The target is the sulfurtransferase complex subunit TusB from Paraglaciecola.

Target sequence: MILHKLSASPFTSTSLIDCLKRAVTTDKILLTQDAIYTCQLKNAEDLLAPFAPIYCINDDLIARGIKLNQQLYQAVDYAHFVELSLTCKQVISW

Starting minibinder sequence: MRRLMRAAKELLKIAKEVGKTDPEIANKADVFKEFSEGVRSKSQQKGLPLMVKKFGKMVEKAIEEN

Here is the predicted structure of the unmutated complex.
Amino acid sequence: MILHKLSASPFTSTSLIDCLKRAVTTDKILLTQDAIYTCQLKNAEDLLAPFAPIYCINDDLIARGIKLNQQLYQAVDYAHFVELSLTCKQVISW
Amino acid sequence: MRRLMRAAKELLKIAKEVGKTDPEIANKADVFKEFSEGVRSKSQQKGLPLMVKKFGKMVEKAIEEN
């Protein structure tokens, strides 16, 4: 079980697509920084649905004024991030 | 807190040594380094002592097993 951490915007980077080609559905996906704009892309929902819940760093959501409207995404604080990072076998940053 | 940041740097040094023979510790040391060096917000500051405690125990167990 791998934690995949994304930080680049889906508008400027292919990192999300690259990540999903390698990820298996038991892996966890974490969106940080500009990667949280993924949650505003309606066409991303089908690609991400098998990996639900998709974690989003709450501080990054607040800084960008983004509200999560979908059950697909889950806001997490840094205490939860620490637990995810240490309980997964490996953390990969894209 | 200066003491917490100092403890984090010392733990990172130890974890990098252990990581030479323990790939999971090496991976977690990279995560720990990125987090501890990027702490700026009050939310991030609350997460750091938790990570130092939990990762520190993981590193200690790895040392005891070798």

All structures and changes in binding described here are computed predictions, and none is confirmed by measurement.

The binder's Lys28, in helix 2, rests against the target's Ser85 and Leu86 and hydrogen-bonds to its backbone at Cys88 and Lys89. The binder's Phe55, in helix 3, also meets Leu86. Do Lys28Gln and Phe55Leu together improve predicted binding?

Result: No, they make it much worse, and the starting design remains the incumbent, the best so far. This candidate cannot be placed reliably on the target, so its contacts cannot show which replacement does the harm.

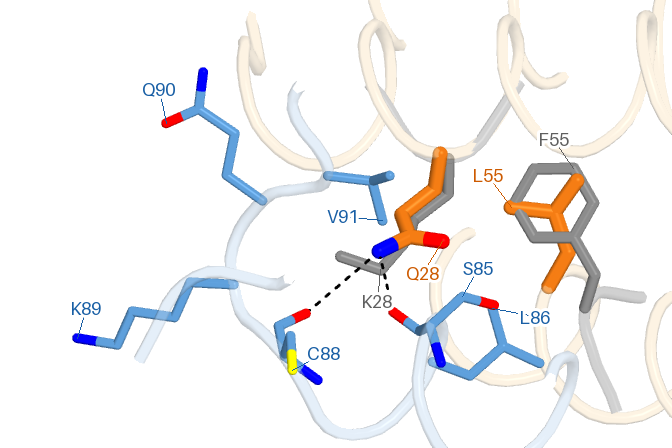
Lys28Gln and Phe55Leu near target Ser85, Leu86, Cys88 and Lys89, with old side chains in gray, new ones in orange and target residues in blue. Only one of the repeated predictions is pictured each time, with dashes for its possible hydrogen bonds; the text goes by what most predictions agree on, which may be fewer bonds.

The binder's Met51, in helix 3, lies against target Val82. What happens to modelled binding with Met51Phe?

Result: It increases greatly, and this candidate becomes the incumbent. Phe51 reaches target Leu86 as well as Val82, and its broad, rigid ring probably fits this hydrophobic patch better than a flexible chain. Elsewhere, binder Lys28 gains a hydrogen bond to the backbone of target Ser85, while binder Gln44 loses its bond to target Tyr78.

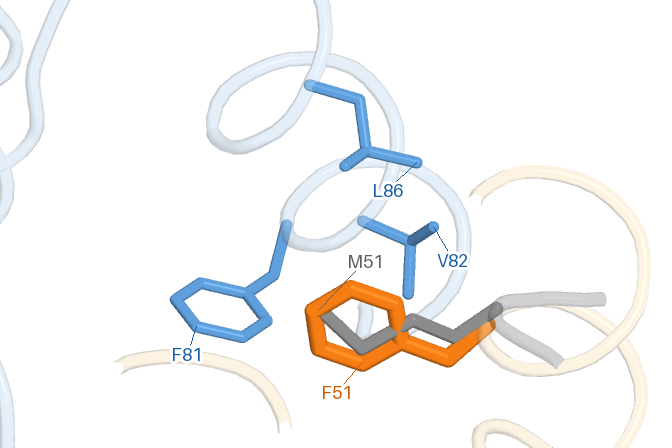
Met51Phe beside target Phe81, Val82 and Leu86.

The binder's Glu24, in helix 2, only grazes target Cys88 and Lys89. How does Glu24Pro compare with the incumbent?

Result: Its predicted affinity falls far short, and no dependable bound arrangement emerges. Such light contacts hardly explain the loss. Proline lacks a backbone amide hydrogen and restricts the chain, so it may disturb the helix that presents Lys28.

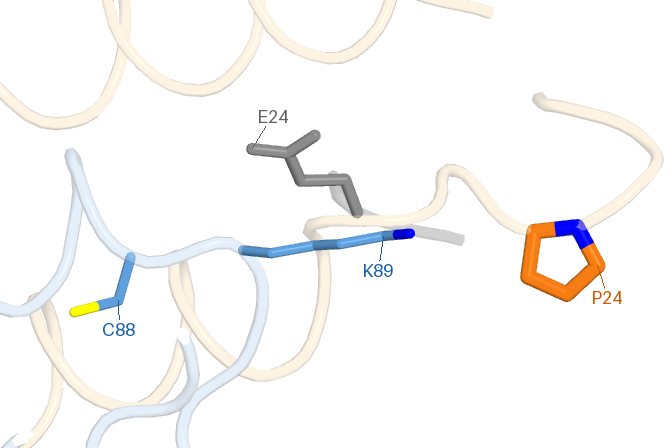
Glu24Pro, laid onto the earlier design's pose, with target Cys88 and Lys89.

Neither Pro49 nor Glu60, both in the binder's helix 3, keeps up any contact with the target. What do Pro49Ala and Glu60Gln do to computed affinity?

Result: They raise it greatly, and both join Phe51 in the incumbent. The new residues also make no lasting contact, so the interface does not explain the gain. Removing a proline may steady helix 3, but neither replacement is tested alone.

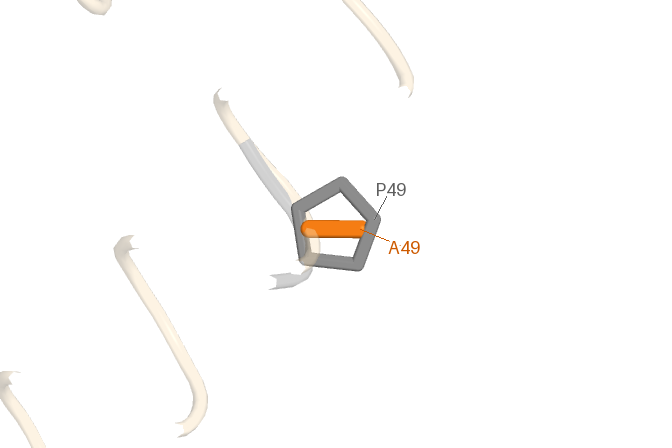
Pro49Ala, with no target residue close enough to draw.

The binder's Leu50, in helix 3, sits against target Ala79 and Val82. Would Leu50Met be worth keeping?

Result: Not especially; predicted binding barely changes, and leucine stays. Methionine meets the same target residues, which suggests that either shape serves here.

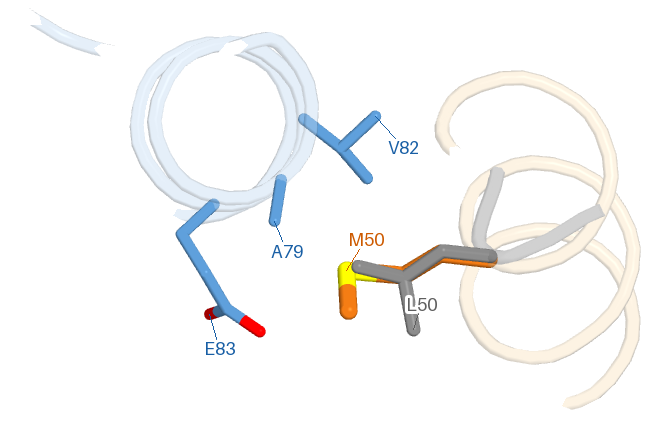
Leu50Met with target Ala79, Val82 and Glu83.

In the incumbent, Lys54 of helix 3 just brushes target Leu86. Does Lys54Leu improve modelled binding?

Result: No, it is roughly neutral and is not carried forward. Leucine only skims target Val82 and Leu86, probably burying too little surface to benefit from being hydrophobic.

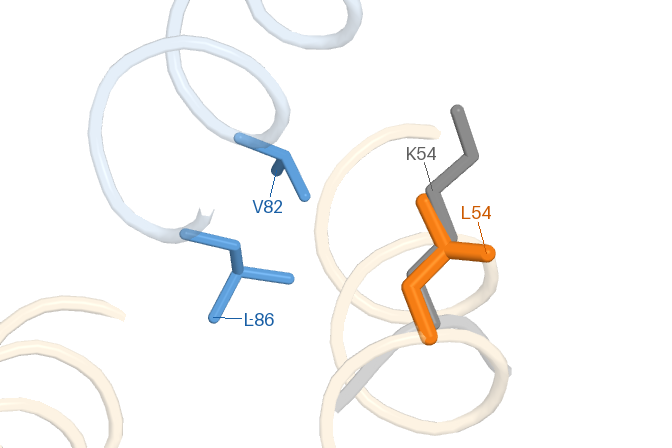
Lys54Leu near target Val82 and Leu86.

The binder's Lys28 now hydrogen-bonds to the target backbone at Ser85, Cys88 and Lys89 while lying against Ser85 and Leu86. What happens if Lys28Gln is introduced alone?

Result: Predicted binding decreases sharply, so lysine stays. Glutamine keeps the backbone bonds to Ser85 and Cys88 and the Leu86 contact, and adds a bond to the Ser85 side chain, while binder Lys54 comes against target Glu83. However, the bond to Lys89 is gone, as is the positive charge. Lysine's ammonium group likely suits the backbone carbonyls exposed where the target helix ends better than a neutral amide does.

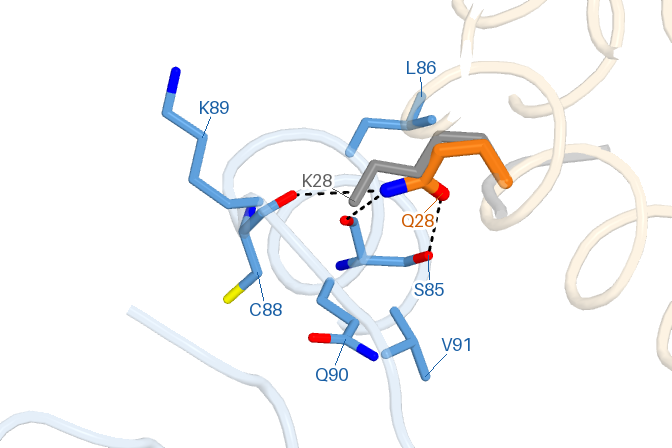
Lys28Gln with target Ser85, Leu86, Cys88 and Lys89.

The binder's Gln44, in helix 3, leans on target Tyr78. How does the Gln44Val candidate compare with the incumbent?

Result: It falls far short in computed affinity and is dropped. Valine still meets Tyr78, so the contacts leave the loss unexplained. A short, beta-branched side chain may be less comfortable in this helix.

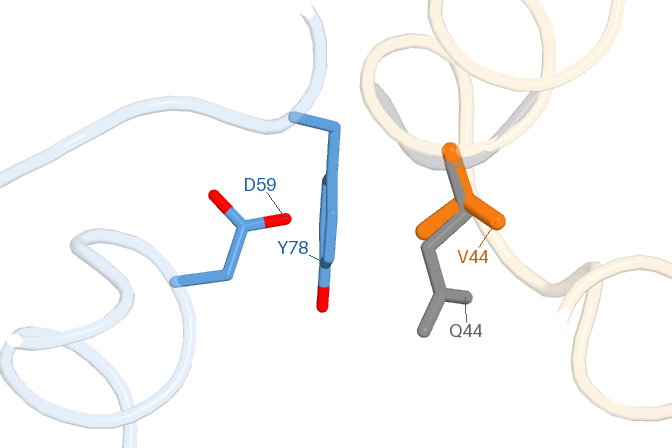
Gln44Val beside target Asp59 and Tyr78.

The binder's Val31, in helix 2, touches target Val91, and its Leu50 touches target Ala79 and Val82. What do Val31Leu and Leu50Phe do to predicted affinity?

Result: They leave it about where it is, and the incumbent stands. Both larger residues keep the old contacts, with Leu31 also reaching target Phe81 and Phe50 reaching target Glu83. The extra contact may be worth little, or the replacements may offset each other.

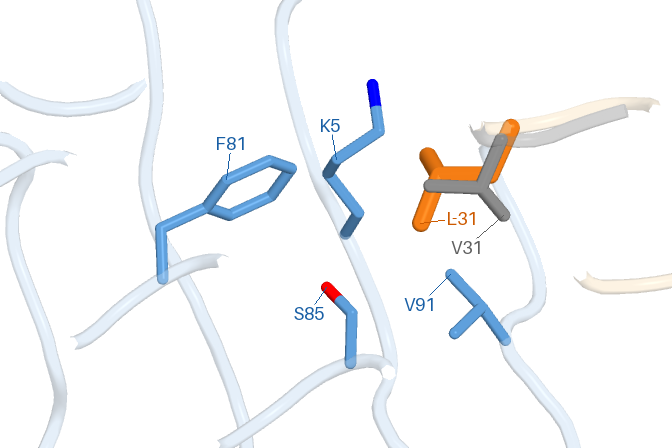
Val31Leu among target Lys5, Phe81, Ser85 and Val91.

The binder's Phe35, in helix 2, nestles against target Tyr78 and Phe81, while its Phe51 covers target Val82 and Leu86. Would Phe35Asn with Phe51Glu be worth adopting?

Result: No, modelled binding declines steeply. Asn35 only grazes target Phe81 and Val82, and Glu51 retains just Val82. Binder Lys28 and Ser43 lose their hydrogen bonds to target Lys89 and Asp59, respectively, although binder Leu50 and Lys54 gain contact with target Glu83. Polar groups are probably poor substitutes for rings on this hydrophobic surface, but each replacement's share is unknown.

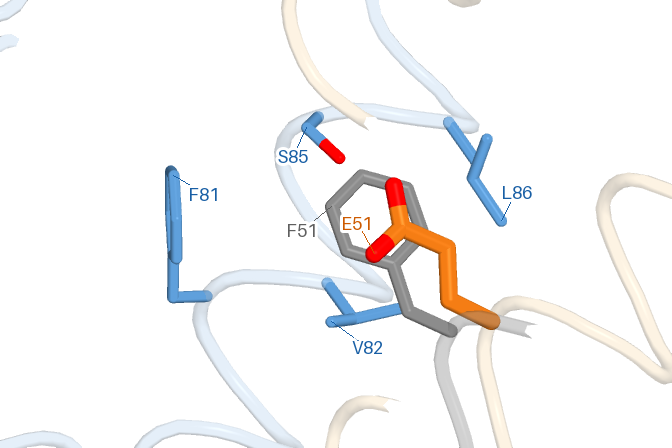
Phe51Glu with target Phe81, Val82, Ser85 and Leu86.

The binder's Ala62, in helix 3, has no persistent contact with the target. Does Ala62Val improve predicted binding?

Result: No, it makes little difference, and alanine stays. Valine does not engage the target either. Binder Asn27 gains packing against target Val91, while binder Lys28 loses its packing against target Ser85 and its bond to the Lys89 backbone. That bond alone therefore seems unlikely to explain the value of Lys28.

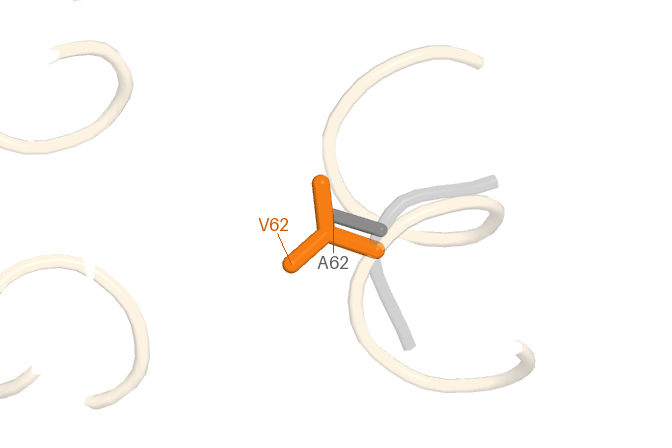
Ala62Val, with no target residue near enough to show.

The ring of binder Phe51 spans target Val82 and Leu86. What happens with Phe51Leu?

Result: Computed binding decreases greatly, so phenylalanine stays. Leucine keeps Val82 but loses Leu86, and new contacts from binder Phe32 to target Val82, Ser85 and Leu86 do not make up the difference. Hydrophobicity alone appears insufficient at position 51, where the ring's size and shape likely matter.

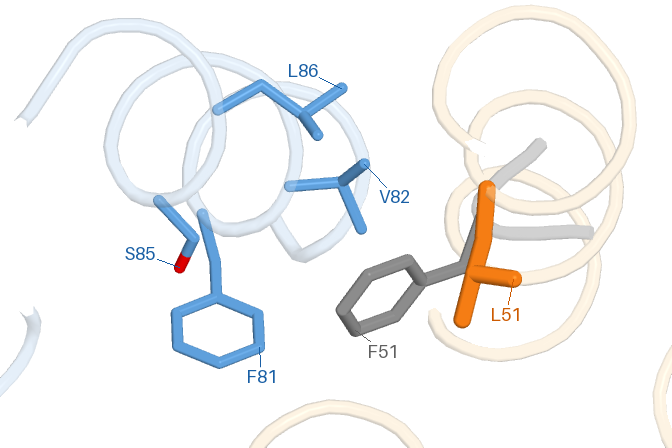
Phe51Leu beside target Phe81, Val82, Ser85 and Leu86.

Binder Glu24 lightly touches target Cys88 and Lys89, and binder Phe51 rests on target Val82 and Leu86. How does a candidate with Glu24Ala and Phe51Met compare with the incumbent?

Result: It falls short in predicted affinity and is set aside. Ala24 makes no lasting contact, while Met51 here reaches both Val82 and Leu86. The loss agrees with the earlier advantage of phenylalanine over methionine and suggests that fit matters beyond simply reaching Leu86, though Glu24Ala may contribute.

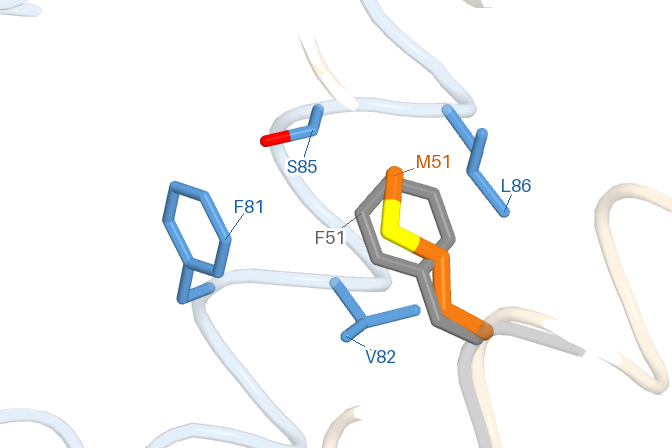
Phe51Met near target Phe81, Val82, Ser85 and Leu86.

Binder Lys28 bonds to the target backbone at Ser85, Cys88 and Lys89, and binder Met58, in helix 3, lies against target Leu86. What do Lys28His and Met58Trp do to modelled affinity?

Result: They reduce it greatly, and neither is kept. Trp58 still meets Leu86. His28 keeps the bonds to Ser85 and Cys88 and touches Leu86 and Lys89, but no longer bonds to Lys89, which binder Glu24 now rests against. Histidine is shorter than lysine and mostly neutral, so it may share glutamine's drawback, though the bulky tryptophan could also be responsible.

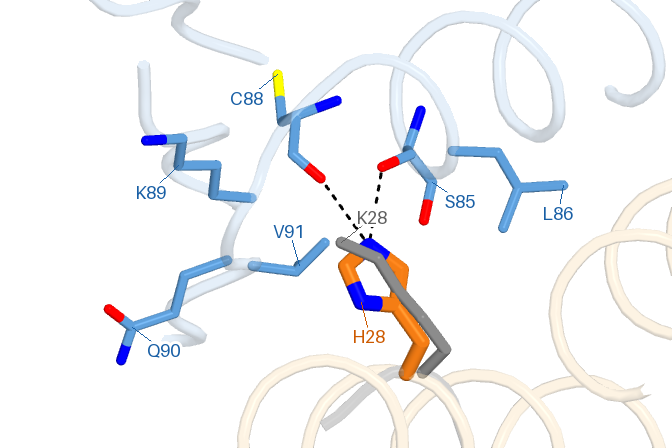
Lys28His with target Ser85, Leu86, Cys88 and Lys89.

Binder Leu50 contacts target Ala79 and Val82. If Leu50Lys were adopted, would it be worth keeping?

Result: Not especially; expected binding hardly moves, and the incumbent is unchanged. Lysine keeps Ala79 and gives up Val82. The position probably lies at the rim of the interface, where a charged tip can stay in water.

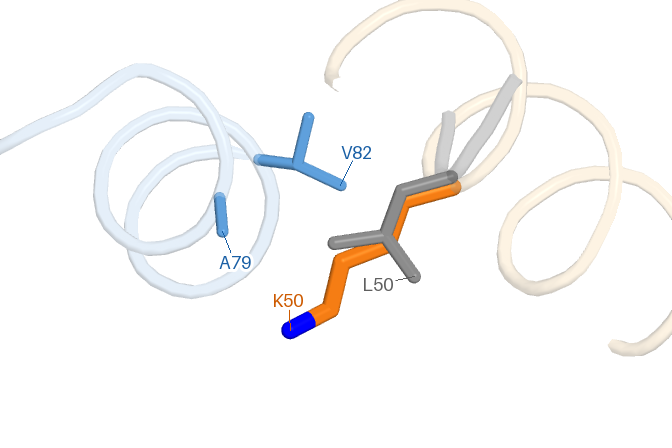
Leu50Lys beside target Ala79 and Val82.

Binder Lys28 bonds to the backbone of target Ser85, Cys88 and Lys89, while binder Phe51 sits over target Val82 and Leu86. What happens when Lys28Val and Phe51Tyr are introduced together?

Result: Predicted binding drops sharply, and both are discarded. Val28 touches only Leu86 and loses the backbone bonds. Tyr51 keeps the ring's contacts and adds a hydrogen bond to target Ser85. Binder Lys54 settles against target Glu83 and Leu86, while binder Met58 loses Leu86. Removing Lys28 is the likelier cause, given the other candidates at that position, but tyrosine is never tested alone.

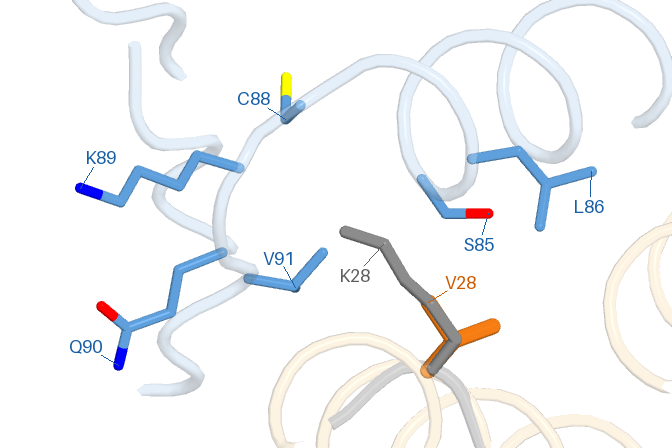
Lys28Val near target Ser85, Leu86, Cys88 and Lys89.

The best design overall carries Pro49Ala, Met51Phe and Glu60Gln. It is predicted to bind far better than the starting design, and its interface is modelled with confidence.

Final sequence: MRRLMRAAKELLKIAKEVGKTDPEIANKADVFKEFSEGVRSKSQQKGLALFVKKFGKMVQKAIEEN

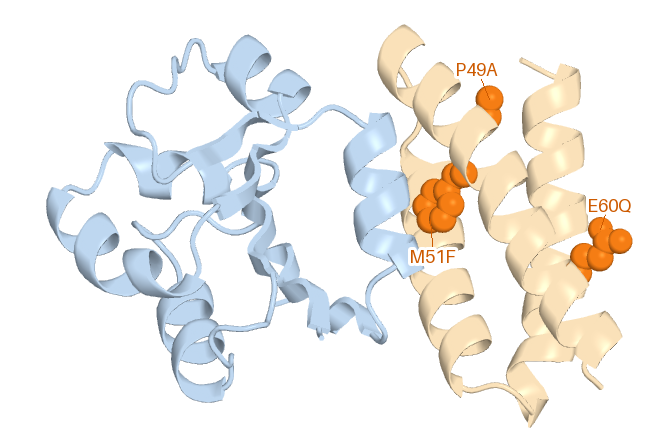
The whole final complex, with the target in pale blue, the binder in pale orange and the side chains that differ from the start as orange spheres.

What, then, does this target want from a binder? The predictions favor lysine at binder position 28, offering a long, positively charged hydrogen-bond donor to the target backbone at Ser85, Cys88 and Lys89. They also favor phenylalanine over methionine or leucine at position 51, against target Val82 and Leu86, and glutamine over valine at position 44, against target Tyr78.

Around these, the favored model sets binder Phe35 against target Tyr78 and Phe81, binder Val31 against target Val91, and binder Phe55 and Met58 against target Leu86. Binder Glu34 forms a salt bridge with target Lys5, and binder Asn27 and Ser43 hydrogen-bond to the target's Val91 backbone and Asp59, respectively. None of these positions is tested alone. Away from the interface, Ala49 and Gln60 are favored as a pair.

The predictions argue against removing the charge at binder position 28, making 35 and 51 polar together, or putting proline at 24. They tolerate the replacements tried at 50, 54 and 62, but show no clear gain from them.